Designing a nanobody against a bacterial toxin

The target was a bacterial toxin, or possibly one domain of it: MARFEYNSEKSKTNKERHGIDFDEARELWEGTHVIIPAKNVLGENRYAILGLVRKRVHMAIYTERGAGIRIISCHKADKRWVNLYEKSIKG

The starting nanobody, numbered sequentially rather than by an antibody scheme, was: QVQLQESGGGLVQAGGSLRLSCAASGHTSSLSLMGWFRQAPGKEREFVGAIRVVLGKASYADSVKDRFTISRDNAKNTVYLEMNNLKPEDTAVYYCAAGFFYGKSSRKPEGYAYWGQGTQVTVSS

Folding the sequences together gives this model.
Amino acid sequence: MARFEYNSEKSKTNKERHGIDFDEARELWEGTHVIIPAKNVLGENRYAILGLVRKRVHMAIYTERGAGIRIISCHKADKRWVNLYEKSIKG
Amino acid sequence: QVQLQESGGGLVQAGGSLRLSCAASGHTSSLSLMGWFRQAPGKEREFVGAIRVVLGKASYADSVKDRFTISRDNAKNTVYLEMNNLKPEDTAVYYCAAGFFYGKSSRKPEGYAYWGQGTQVTVSS
Repeated sequence: MARFEYNSEKSKTNKERHGIDFDEARELWEGTHVIIPAKNVLGENRYAILGLVRKRVHMAIYTERGAGIRIISCHKADKRWVNLYEKSIKG
Repeated sequence: QVQLQESGGGLVQAGGSLRLSCAASGHTSSLSLMGWFRQAPGKEREFVGAIRVVLGKASYADSVKDRFTISRDNAKNTVYLEMNNLKPEDTAVYYCAAGFFYGKSSRKPEGYAYWGQGTQVTVSS
């Protein structure tokens, strides 16, 4: 099982602002998803994942931590990312 | 860009075991899925199995489900295919593949962006 970690205060803030905490965000990795190429931020590589949570396309930002990942943020995807997700699953 | 290199192929007796390795290098952190395909002479490339990189969960073609195991090294970008109870029909060139998508096309070659050179597995009677 992959190791997930996150800052608990950021997870709480994310739920307040976006209606999803980082425990729920783990669902993105369970179903159909696409990973967006890395962007270097302050010396670390950050990645985006697009997938479904509660039947809606969401995006989470994450970084690698050892053999696992650290979730940084999660929110409903905007139209541009929803379109990319749907094109990816249509193959 | 991702580069994949298979190793561990060879000649083995029926009923025997073999372990293939696939080392990934380059921009491997964007990978969602790494998998194995095989191609016997005169046949199309067929799905063997794949592992979801972050979750570490593997899935397999029905023909190999109880005999083959895919695992990933936590510290390395290396995926393994452990093949047990090998049969002559398992003879093929085995290819490692990787992509940044997971979904229905993940059992098809078209769902993978990167491919290795292949490693030969020959199972003799």

All structures and effects on binding described here were computed, not measured.

1. The mutation S32→A in the binder's CDR1 was predicted to be harmless. Serine had hydrogen-bonded to target H33 and packed against target I35, whereas alanine only grazed them. Losing the hydroxyl made little difference, which suggested that its hydrogen bond contributed little. The starting sequence remained the best design so far.

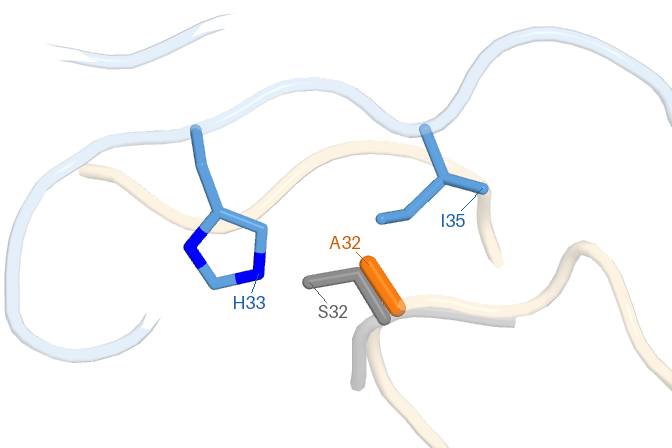
S32→A beside target H33 and I35, with the old side chain in gray, the new one in orange and target residues in blue. Dashes in these pictures mark polar contacts in a single prediction; a bond that most other predictions lack is treated as absent in the text.

2. G103→N, in CDR3, was computed to be unfavorable and was dropped. Glycine had made only slight contact with target T32, and the variant could not be placed reliably on the toxin. So light a contact did not explain the loss, although the loop may have needed glycine's small size or backbone freedom.

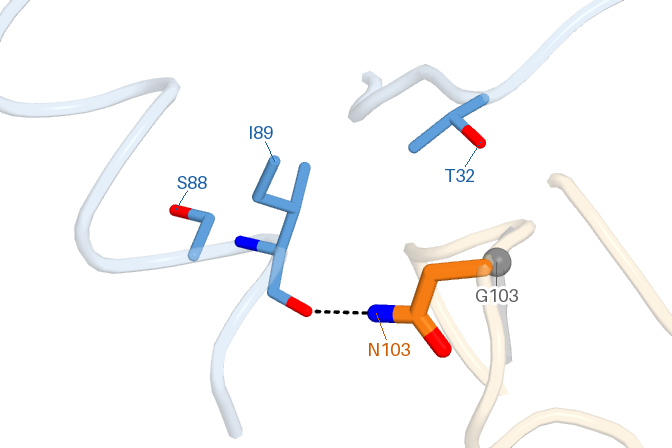
G103→N with target T32, S88 and I89.

3. Together, the CDR1 mutations S30→L and S32→N were predicted to be very harmful. Binder S30 had rested against target P37, and binder S32 against target H33 and I35, but the variant had no dependable binding geometry. Larger side chains may have crowded this surface, though neither could be blamed individually. Both serines stayed.

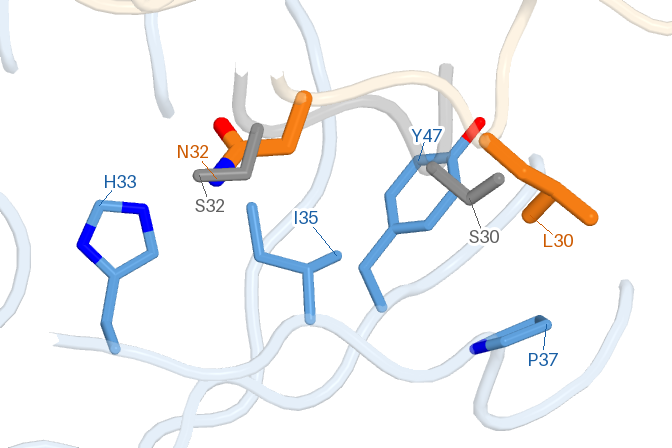
S30→L and S32→N with target H33, I35, P37 and Y47.

4. In CDR2, R52→I was computed to be unfavorable. Arginine had hydrogen-bonded to the backbone of E30, in a target helix. Isoleucine is shorter and has no side-chain donor, which may explain why the variant's placement became uncertain. Arginine was retained.

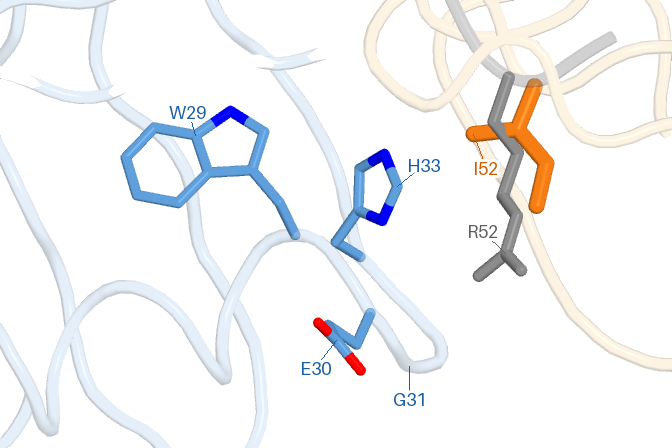
R52→I with target W29, E30, G31 and H33.

5. Combining L55→R in CDR2 with F100→L in CDR3 was predicted to be highly harmful, and both were discarded. Binder L55 had packed against target F4, W29 and E30 and made a backbone hydrogen bond with target A2. Binder F100 had bonded backbone to backbone with target I35. No credible complex emerged. A charge may have been unwelcome beside the target's aromatic rings, but the two effects could not be separated.

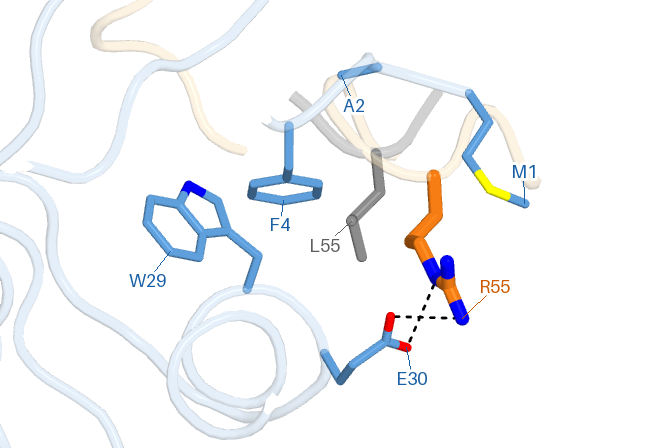
L55→R with target M1, A2, F4, W29 and E30.

6. The CDR3 pair F100→W and G103→L was computed to be strongly unfavorable and was not kept. The original residues had bonded to the backbone of target I35 and brushed target T32, respectively, while the variant lacked a reliable position. The result was consistent with the earlier hint that binder position 103 preferred glycine, although the bulky tryptophan could also have contributed.

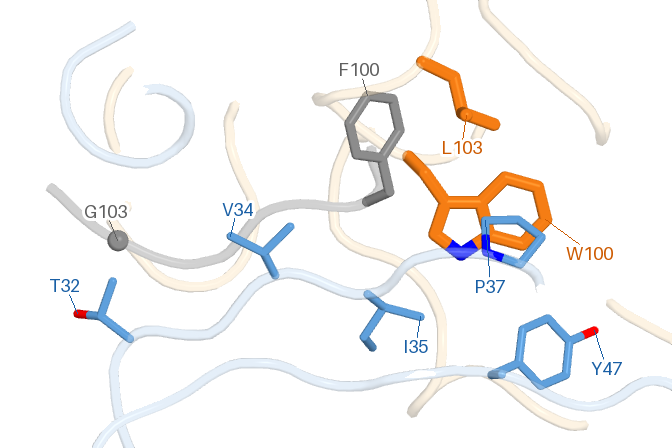
F100→W and G103→L with target T32, V34, I35, P37 and Y47.

7. On its own, S30→D in CDR1 was predicted to be very harmful. Serine had packed against P37 on a target strand, and with aspartate the binding arrangement became uncertain. A carboxylate is costly to strip of water beside a nonpolar ring. Since the variant carrying leucine here had also fared badly, limited space was another possible reason. Serine was kept.

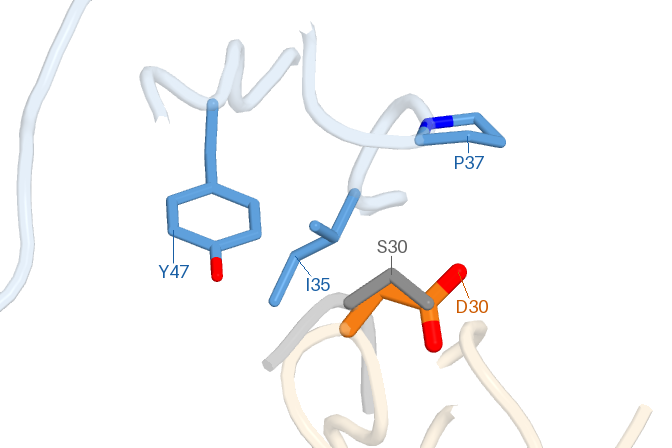
S30→D with target I35, P37 and Y47.

8. A variant carrying L55→M in CDR2 and Y102→N in CDR3 was computed to be highly unfavorable and was set aside. Leucine had lain against target F4, W29 and E30. Tyrosine had packed on target G31 and H33 and shared a backbone hydrogen bond with H33. The variant could not be positioned with confidence. Methionine preserves hydrophobic character, so the loss of the aromatic ring was the likelier cause, though it was not isolated.

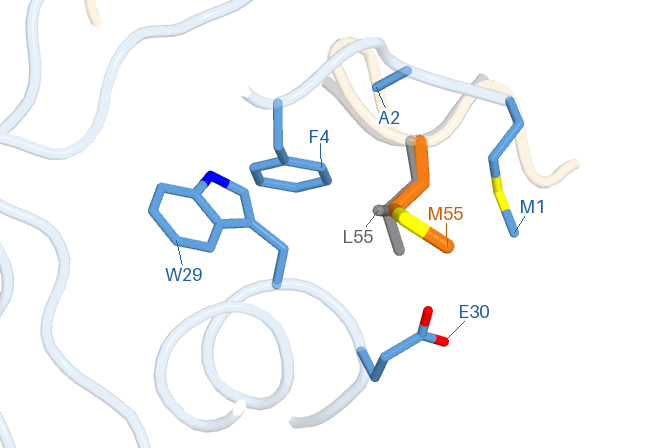
L55→M, overlaid on the earlier design's pose, with target M1, A2, F4, W29 and E30.

9. The CDR2 mutation V54→L was predicted to be very harmful. Valine had nestled against target W29 and I69, and leucine gave no trustworthy complex. Both side chains are hydrophobic, so the difference probably lay in shape: leucine is longer and branches farther from the backbone. Valine stayed.

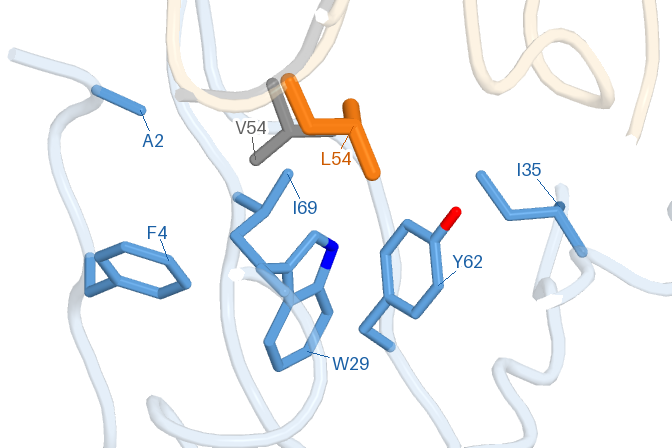
V54→L, overlaid on the earlier design's pose, with target A2, F4, W29, I35, Y62 and I69.

10. K57→R in CDR2, paired with Y102→T in CDR3, was computed to be strongly unfavorable. Lysine had formed a salt bridge with target E30, and tyrosine had covered target G31 and H33. The variant's placement was unresolved. Because arginine keeps the positive charge, suspicion again fell on the missing tyrosine, without proof. Neither mutation was carried forward.

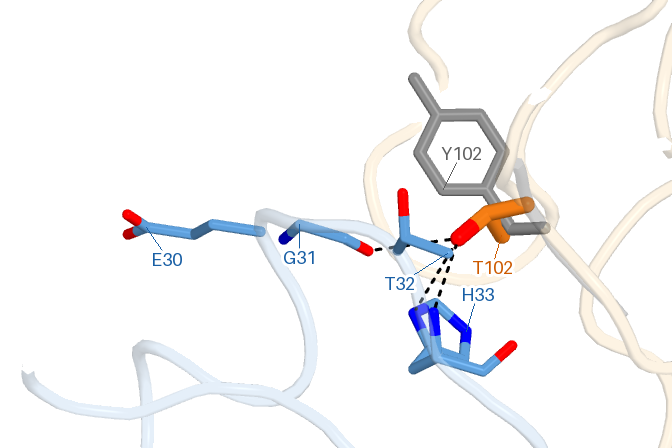
Y102→T with target E30, G31, T32 and H33.

11. F100→R in CDR3 was predicted to be helpful. Arginine preserved the backbone-to-backbone hydrogen bond with I35 on a target strand, added another hydrogen bond to that residue's backbone and packed against it. Its long side chain combines a nonpolar stem with a hydrogen-bonding tip, which plausibly suited an exposed strand edge better than phenylalanine did. This variant became the best design so far.

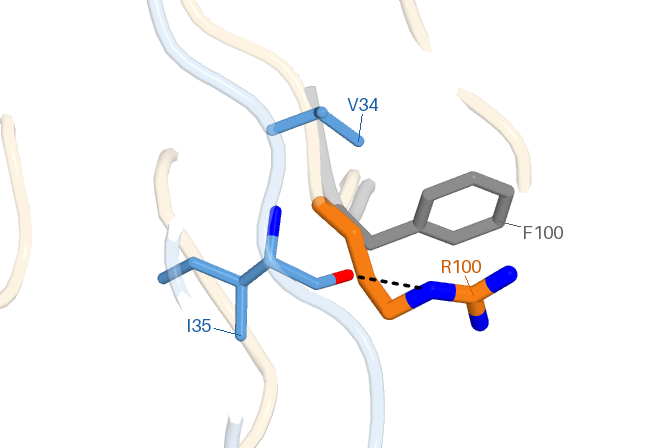
F100→R with target V34 and I35.

12. Added to that design, S29→F in CDR1 was computed to be favorable and was adopted. Serine had packed against target Y47 and E64 and hydrogen-bonded to E64. Phenylalanine gave up that bond but kept the packing, extended it to target A67 and I69, and used its backbone to hydrogen-bond with target Y62. The ring probably filled a partly nonpolar patch that serine was too small to cover.

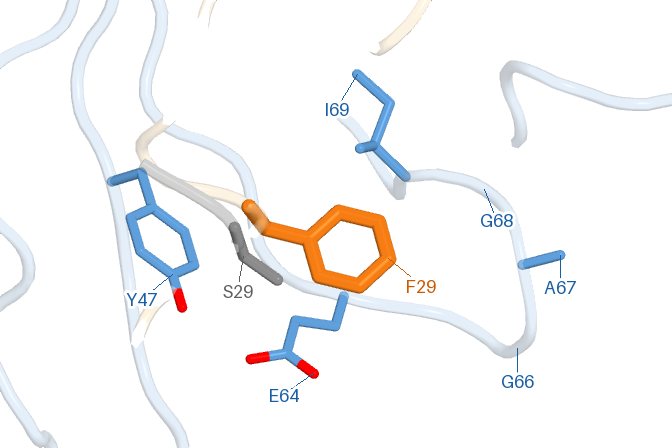
S29→F with target Y47, E64, G66, A67, G68 and I69.

13. The combination of L55→V in CDR2 and F101→V in CDR3 was predicted to be helpful, giving a new best design so far. Binder residue 55 stayed on target W29 and E30 but exchanged F4 for M1. Binder residue 101 kept target S88 and traded T32 and I89 for V34. Elsewhere, binder H27 gained hydrogen bonds to target N45 and Y47 and packed on Y47. Binder F29 lost contact with target Y47, binder N74 left target A67, and binder R100 lost its additional bond to target I35. The smaller side chains may have let the nanobody settle differently, but neither could be credited alone.

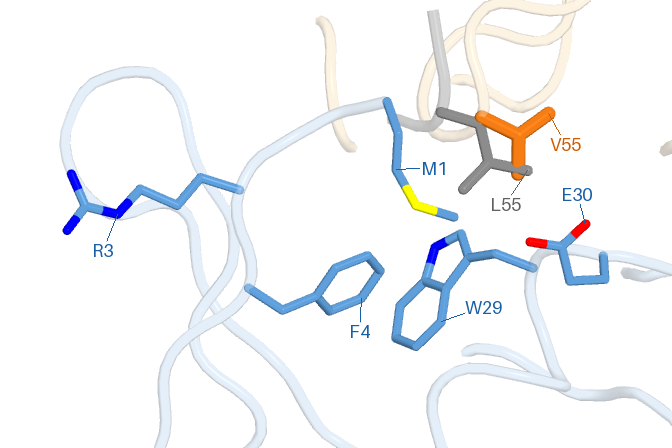
L55→V with target M1, R3, F4, W29 and E30.

14. Y102→D, in CDR3, was computed to be highly unfavorable and was rejected. Tyrosine had lain across the target loop of G31, T32 and H33, with a backbone hydrogen bond to H33. Aspartate left the variant without a reliable fit. This single mutation supported the earlier suspicion that a small polar residue could not replace the ring's broad packing.

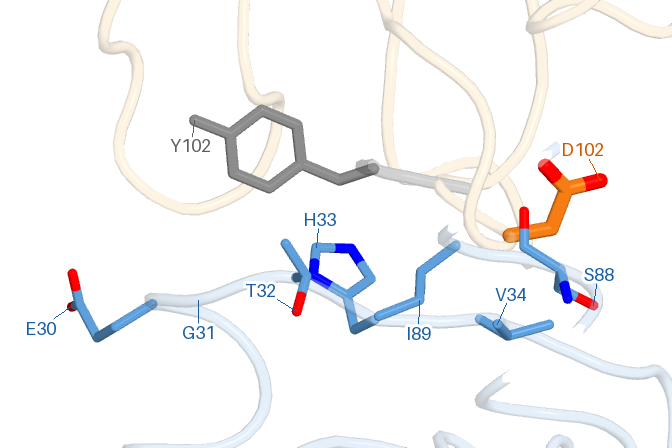
Y102→D, overlaid on the earlier design's pose, with target E30, G31, T32, H33, V34, S88 and I89.

15. In the newer background, S32→A in CDR1 was again predicted to be harmless. Alanine still packed against target H33 but could not hydrogen-bond to it, and binder H27 lost its hydrogen bond to target Y47. Neither bond appeared essential. With no clear gain, the best design so far kept its serine.

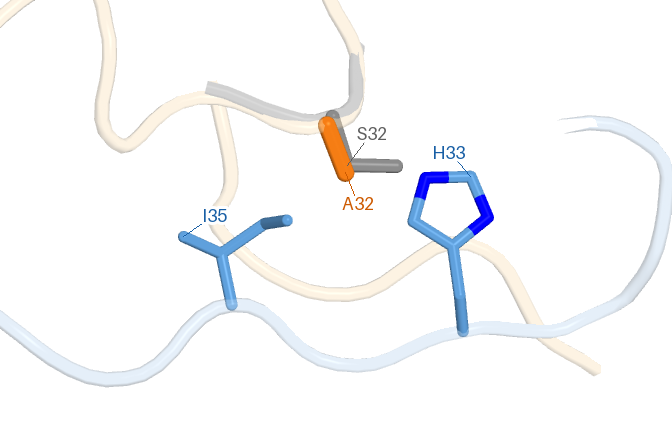
S32→A with target H33 and I35.

16. Making R100→Q and Y102→W together in CDR3 was predicted to be very harmful. Arginine had packed on target P37 and bonded to the backbone of target I35, while tyrosine had spanned target G31 to H33. No convincing complex remained, and both mutations were dropped. Tryptophan may have been too large to stand in for tyrosine, but the loss of arginine could equally have been responsible.

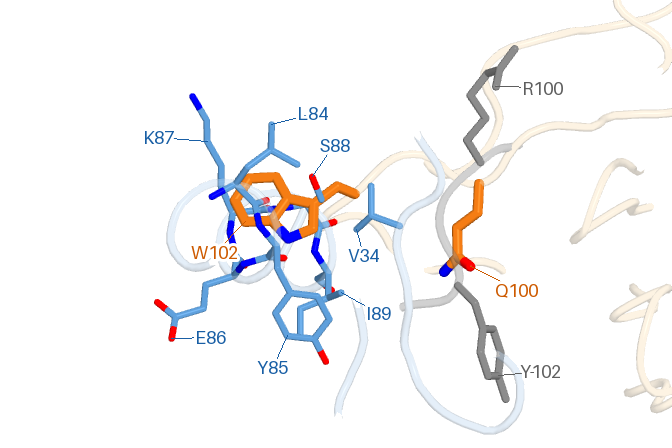
R100→Q and Y102→W, overlaid on the earlier design's pose, with target V34, L84, Y85, E86, K87, S88 and I89.

The best design overall was variant 13, which carried S29→F, L55→V, F100→R and F101→V. It was computed to be far more favorable than the start, and its interface was predicted with confidence.

Its sequence was: QVQLQESGGGLVQAGGSLRLSCAASGHTFSLSLMGWFRQAPGKEREFVGAIRVVVGKASYADSVKDRFTISRDNAKNTVYLEMNNLKPEDTAVYYCAAGRVYGKSSRKPEGYAYWGQGTQVTVSS

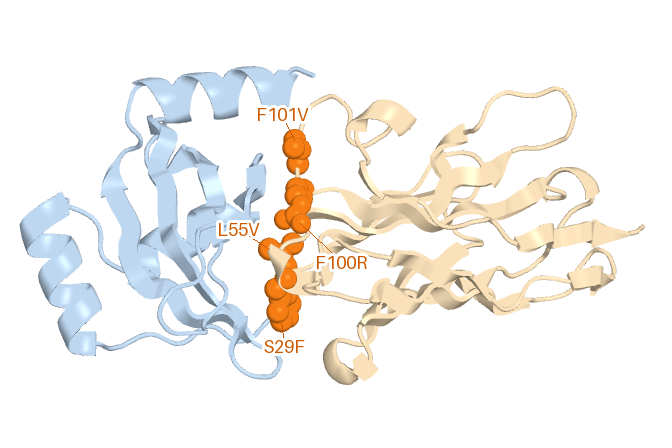
The whole final complex, with the target in pale blue, the binder in pale orange and the side chains that differ from the start as orange spheres.

The predictions favored a binder whose CDR3 followed the target's G31 to P37 segment, with backbone hydrogen bonds to H33 and I35. This loop did best with arginine at 100, tyrosine at 102 and glycine at 103, while binder K104 and S105 reached target I89 to G91. In CDR1, the predictions favored phenylalanine at 29, against target E64 and A67 to I69, with serine at 30 and either serine or alanine at 32. In CDR2, they favored a hydrogen-bonding arginine at 52 for the backbone of target E30, and a compact valine at 54 against target F4, W29 and I69. Valines at binder positions 55 and 101 were supported only as a pair.

The clearest changes to avoid in the binder were aspartate at 30 or 102, leucine at 54, isoleucine at 52 and asparagine at 103. Every variant that replaced binder Y102 or G103 was predicted to fare worse, although most of them carried another mutation as well.